# A nanobody against a TrmB-domain protein

The target is the transcription regulator TrmB N-terminal domain-containing protein from Thermogymnomonas acidicola.

Target: MEMPTSLLDRSASCSDFLSCLFALNATDVSVLFSLSSAKKATLDSIAEITGRDRTTVFRSLERLISAGFVTKTSSVVDGGGTRNLYSVVSEETLMETIRSRARAAVDNILEAEKRAEEELRRHLYQ

Starting nanobody, numbered sequentially: EVQLQASGGGLVQAGGSLRLSCAASGRSLKDAVVAWFRQAPGKEREFVTAISMRNDWTSYTDSVKGRFTISRDNAKNTVYLEMNSLKPEDTAVYYCATRLPDDDDDDEEGVLKVYWGQGTQVTVSS

Here is the predicted structure of the unmutated complex.
Amino acid sequence: MEMPTSLLDRSASCSDFLSCLFALNATDVSVLFSLSSAKKATLDSIAEITGRDRTTVFRSLERLISAGFVTKTSSVVDGGGTRNLYSVVSEETLMETIRSRARAAVDNILEAEKRAEEELRRHLYQ
Amino acid sequence: EVQLQASGGGLVQAGGSLRLSCAASGRSLKDAVVAWFRQAPGKEREFVTAISMRNDWTSYTDSVKGRFTISRDNAKNTVYLEMNSLKPEDTAVYYCATRLPDDDDDDEEGVLKVYWGQGTQVTVSS
């Protein structure tokens, strides 16, 4: 895993954090920030307000759900069909997801440092 | 019912500047996402920029980054688009849109729906 050098900058943005730690792209961040935990949105309304096509937004929502940021619920519409509604997970869930991923990234960096010391010692001093 | 009024378009030479306004009446834009779109002759409508009226996040399409700035005035229920360093390819009808709970939804947390205003013409001559 490559070191996320953009997070070493003290001016690193929230967007930089999300893309480095969760492998989210700029579209994913736009979709996430267009949502809220209090209000639910259809795929169509998200695509419309963010200016992305439906397929791109769908893939973004899948990544955001897999990352633990977005939840999907189904509701029944007139005629017996269903529609999917999307919203941000609870604040508690979101913050724990972020903390857990950040802790894992720090642990990976510390392990990589140990491995680098052993490899440098072996190659340069033995 | 919400009505969006886009204004401030006009004719300007390349390199010039314009400021567009999107004023809403009938409903508050508090906590809404407001976006600007544009449609050039013979082309599909494309996303330009969006702002959250709740906080400071913004999103810009790549072709306008560094040249366009979106801003809000919650007290006036209005969003502004400052367009600098205009190019002939910026020529289009500019539309504003917002996402608000559906008027016909009996749920207070309401499913979000997108509402469109009429456009304002921007023409950039070389």

Every structure and binding outcome here is computed, not measured.

## The middle of CDR3

The first mutant is Glu109Leu, at a position in the binder's CDR3 with no steady target contact. Introduced into the starting design, our current lead, it produces no net change in predicted binding. The leucine finds no partner either. Nearby, the binder's Gly110 gains a backbone hydrogen bond to target Lys40, but small packing gains and losses elsewhere seem to cancel.

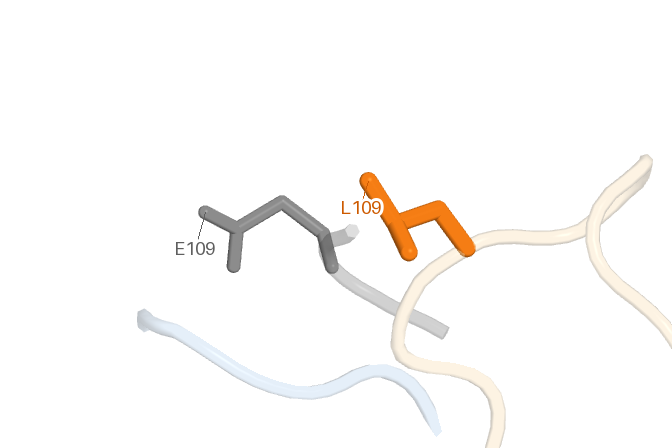
Glu109Leu, old binder laid onto the new pose, with the old side chain gray, the new one orange and no target residue (blue in these close-ups) near enough to draw. In every panel, a dashed line is a polar contact in that particular model; the discussion ignores those that don't recur across predictions.

Gly110Lys replaces a residue that only grazes the target's Lys39 and Lys40. Honestly, in the prediction it looks like a wash. The new lysine makes no lasting contact, and although the binder's Glu109 picks up a salt bridge to target Lys40, that does not advance the design.

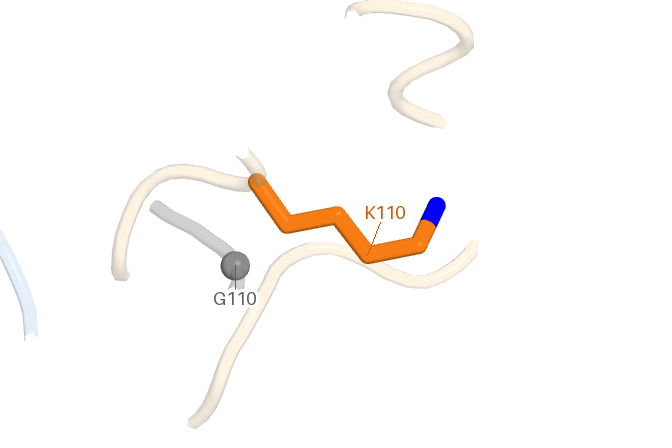
Gly110Lys, with no target residue close enough to show.

## CDR2 and the flanks of CDR3

Next come three swaps together. Ser59Asn changes a CDR2 residue that hydrogen-bonds to target Ser30, Thr98Tyr one that brushes target Ile49, and Glu109Arg one with no steady partner. The computed verdict: binding deteriorates sharply versus the current lead. No reliable pose emerges. Losing the hydrogen bond or crowding the base of CDR3 could be responsible, but the swaps cannot be separated.

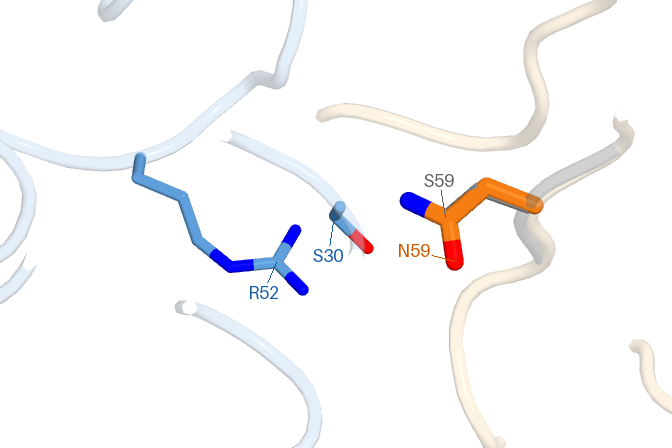
Ser59Asn laid onto the earlier pose, beside target Ser30 and Arg52.

Val114Leu lengthens a CDR3 side chain that rests on the target's helical Ser45, Glu48 and Ile49. Once it is in the sequence, affinity is expected to be lower. The complex cannot be modelled with confidence. I suspect that the compact valine already fills the space against this helix, leaving little room for leucine.

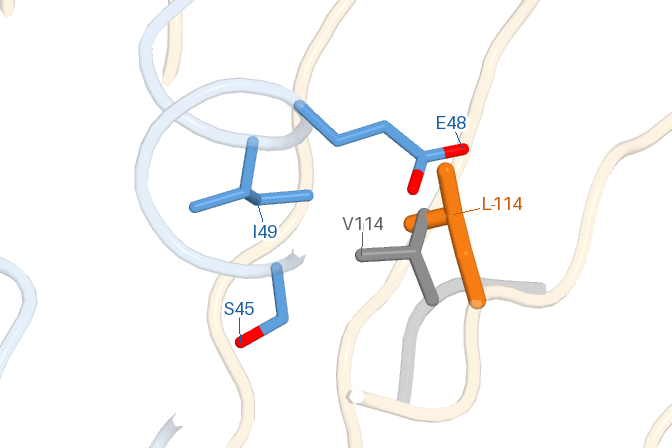
Val114Leu laid onto the earlier pose, with target Ser45, Glu48 and Ile49.

Pro101Phe alters a CDR3 proline lying against target Lys39. Were the binder to take it on, the predicted result would be a large loss of binding. There is no trustworthy pose to inspect. Proline restrains the backbone, so phenylalanine may both loosen the loop and add bulk that does not fit.

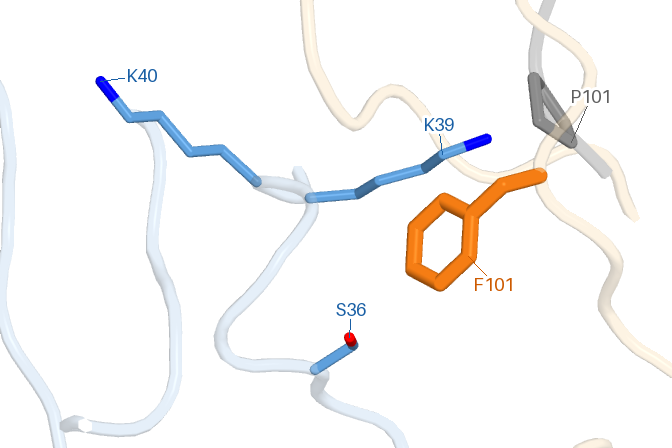
Pro101Phe near target Ser36, Lys39 and Lys40.

Thr98Arg changes, on its own, the threonine that skims target Ile49. Relative to the current lead, it seems to strongly disfavor complex formation in the model, and no convincing pose is found. Both large replacements tried here appear in poor mutants, which suggests limited room, though only arginine is tested alone.

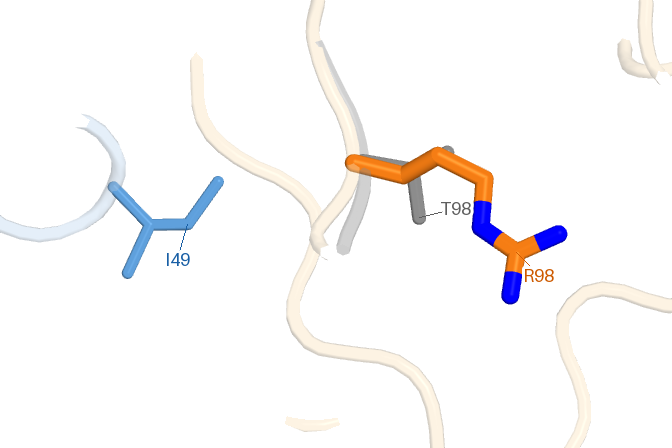
Thr98Arg laid onto the earlier pose, next to target Ile49.

Its neighbor Ala97 also has only glancing contact with target Ile49. Introduced into the current lead, Ala97Trp produces a loss in predicted binding. The pose is again uncertain. An indole is far larger than a methyl group, and probably cannot fit where CDR3 leaves the framework.

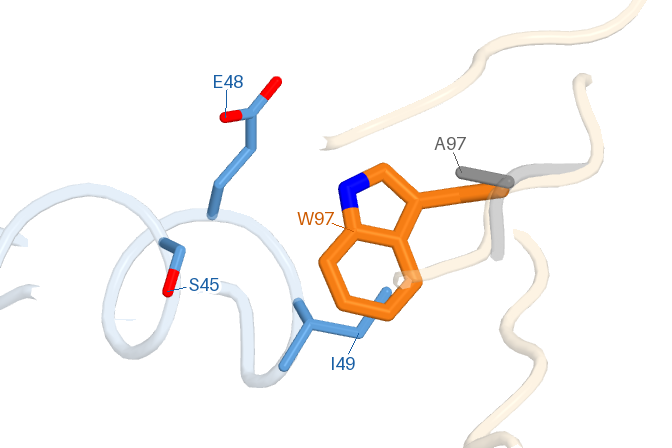
Ala97Trp laid onto the earlier pose, with target Ser45, Glu48 and Ile49.

## The Phe33 helix and the CDR3 loop

In the binder's CDR2, Trp57 leans on the target's Phe33 and Ser34. Honestly, the Trp57Phe mutant looks like a draw in the model. The smaller ring keeps Phe33 and trades Ser34 for Val29 and Ser30 on the same helix. This largely hydrophobic patch apparently accepts either aromatic.

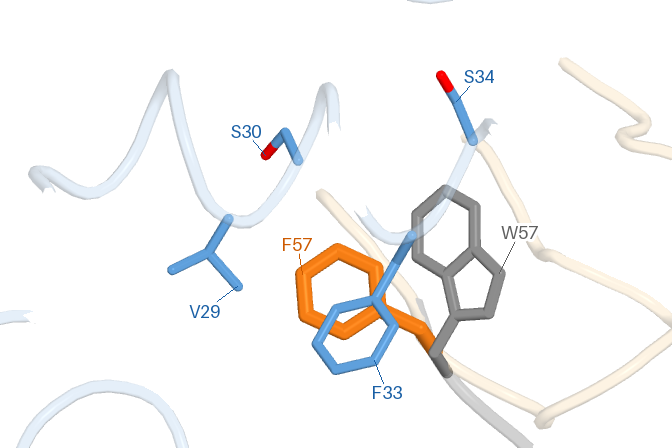
Trp57Phe against target Val29, Ser30, Phe33 and Ser34.

Glu109Asp shortens the unpartnered CDR3 acid while keeping its charge. The prediction: binding holds steady versus the current lead. Aspartate has no persistent contact either, and with leucine equally tolerated, the position seems to matter little in this background. The starting design remains the current lead.

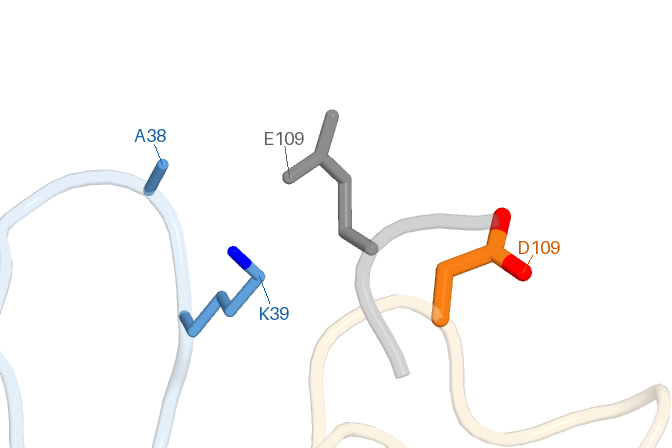
Glu109Asp, with target Ala38 and Lys39.

The next mutant combines Trp57Tyr, at the ring on target Phe33 and Ser34, with Asp107Tyr, which has no steady contact beforehand, and Gly110Pro, at the glycine grazing target Lys39 and Lys40. Once all three are in the sequence, predicted affinity is higher, and this becomes the current lead.

Tyr57 sits on target Val29 and Phe33, while Tyr107 and Pro110 make no steady contacts. Elsewhere, the binder's Arg99 gains packing with target Ser45, and its Leu112 with target Ala41. Proline might stiffen CDR3 usefully, but no single swap can take the credit.

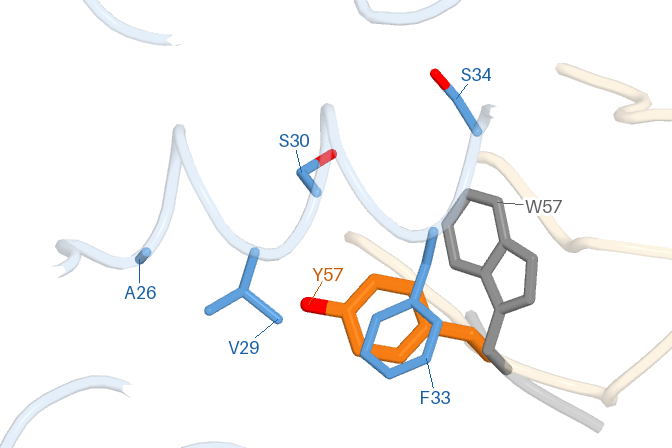
Trp57Tyr, with target Ala26, Val29, Ser30, Phe33 and Ser34.

## Around Ser45 and Asp78

Val114Leu returns in the new background, where the valine contacts target Ser45 and Glu48. Were the binder to take it on now, the result would be a large loss of predicted binding. Once more there is no dependable pose. Seeing a loss in two backgrounds strengthens the case for a tight fit here.

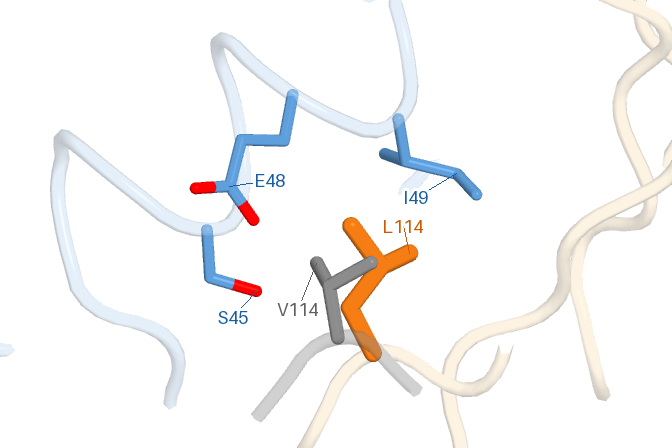
Val114Leu beside target Ser45, Glu48 and Ile49.

Asp106Pro changes a CDR3 residue with no steady target contact. Relative to the current lead, it seems to disfavor formation of the modelled complex. The proline only brushes target Asp78, so contacts do not explain the loss. It may force an awkward backbone shape.

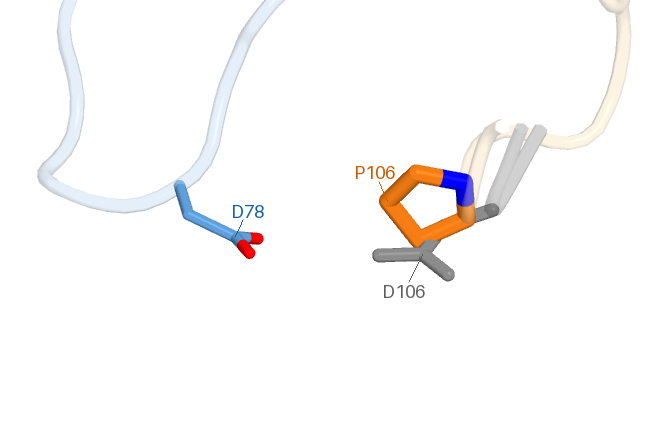
Asp106Pro near target Asp78.

Arg99Gln replaces a CDR3 arginine that hydrogen-bonds to the backbone of target Ser34 and lies against Ser34, Ser45 and Ile49. Introduced into the current lead, it produces a gain in predicted binding and is carried forward.

Glutamine gives up Ser34, keeps Ile49 and hydrogen-bonds to Ser45. The backbone of the binder's Leu112 also gains a hydrogen bond to that serine. A shorter, neutral side chain plausibly lets CDR3 settle around Ser45, and may be cheaper to bury than a charge.

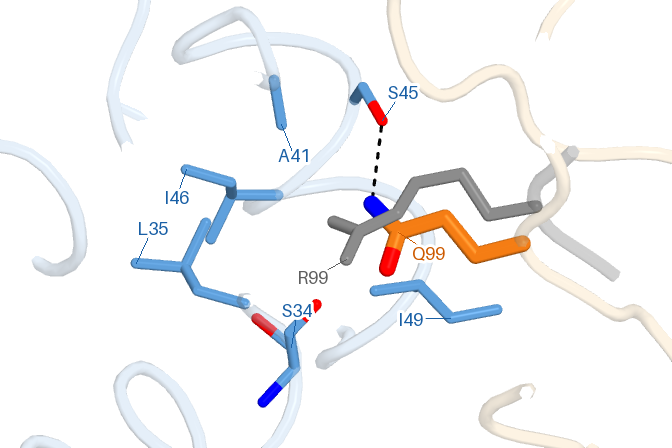
Arg99Gln among target Ser34, Leu35, Ala41, Ser45, Ile46 and Ile49.

## The Lys39 loop and CDR2

Another triple follows. Tyr57Ser removes the ring on target Val29 and Phe33. Glu109Asp shortens an acid that now forms a salt bridge with target Lys40. Leu112Lys replaces a residue that touches target Lys39 and Ala41 and makes backbone hydrogen bonds to Lys40 and Ser45. Honestly, this mutant looks like a big step backward in the prediction.

No credible pose remains. Lost aromatic packing, a weakened salt bridge and a positive charge beside two target lysines are all possible causes. The earlier tolerance of Asp109 does not clear it, since the bridge was absent then.

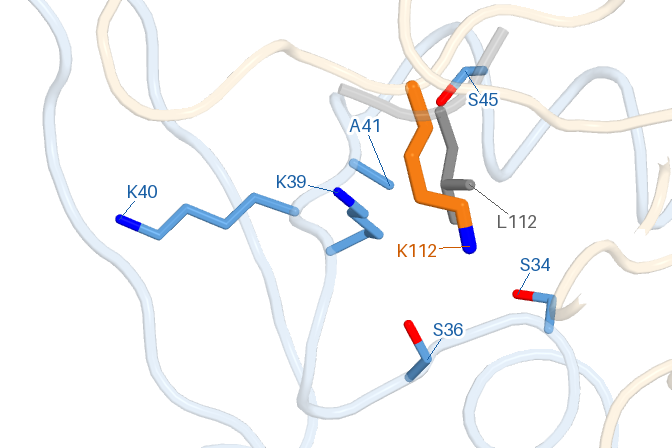
Leu112Lys, with target Ser34, Ser36, Lys39, Lys40, Ala41 and Ser45.

Asn55Gly removes a CDR2 side chain that just reaches target Phe33. The computed outcome: binding improves over the current lead, and the swap is kept. Glycine itself makes no steady contact, but the binder's Met53 now meets target Ser36, and the backbone of its Asp31 hydrogen-bonds to target Lys39. Glycine's backbone freedom may let CDR2 and neighboring CDR1 sit more comfortably.

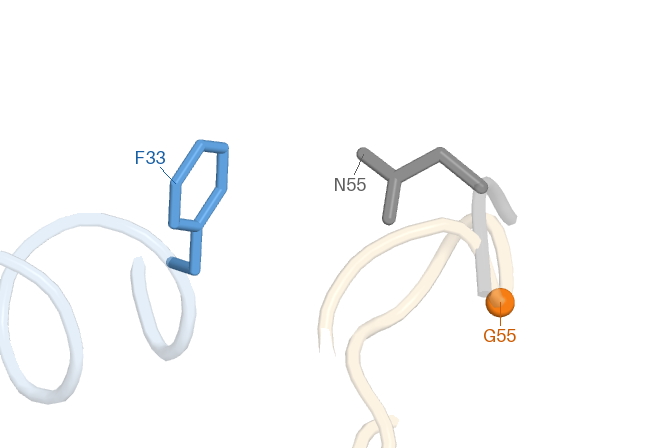
Asn55Gly near target Phe33.

## The assembled interface

That last mutant is the best overall, carrying Asn55Gly, Trp57Tyr, Arg99Gln, Asp107Tyr and Gly110Pro. It is predicted to bind far better than the start, though its interface is modelled with only moderate confidence.

Final nanobody: EVQLQASGGGLVQAGGSLRLSCAASGRSLKDAVVAWFRQAPGKEREFVTAISMRGDYTSYTDSVKGRFTISRDNAKNTVYLEMNSLKPEDTAVYYCATQLPDDDDDYEEPVLKVYWGQGTQVTVSS

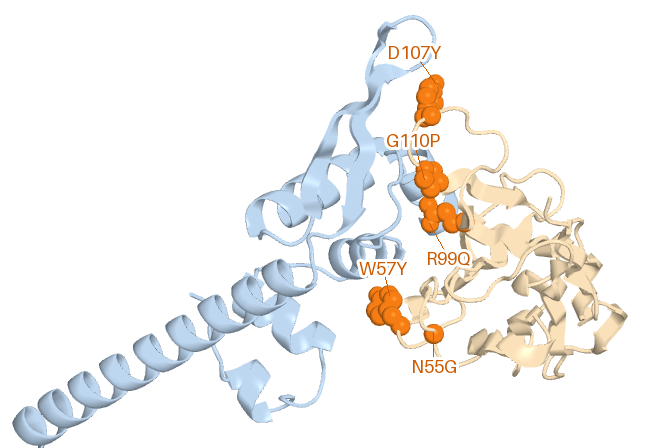
The final complex, with the target pale blue, the binder pale orange and the changed side chains as orange spheres.

The predictions favor a close fit around target Ile49, which is covered by the binder's Val33, Phe37, Gln99 and Val114. Neutral glutamine at 99 suits target Ser45, and compact valine is preferred to leucine at 114. The framework's Phe47 and Trp116, never varied, engage target Thr50 and Glu48 respectively.

Along the target's Lys39 loop, the models favor keeping the binder's Leu112, with its packing and backbone hydrogen bonds, and Glu109 paired with target Lys40, though neither is tested alone in that arrangement. An aromatic at binder position 57 suits target Phe33, with glycine nearby at 55. The binder's Tyr107 ends up against target Val77 and Arg83, but its individual worth is unknown.

The predictions argue against bulky side chains at binder positions 97 and 98, phenylalanine in place of Pro101, and proline at 106, even though the aspartate there ends up near the like-charged target Asp78.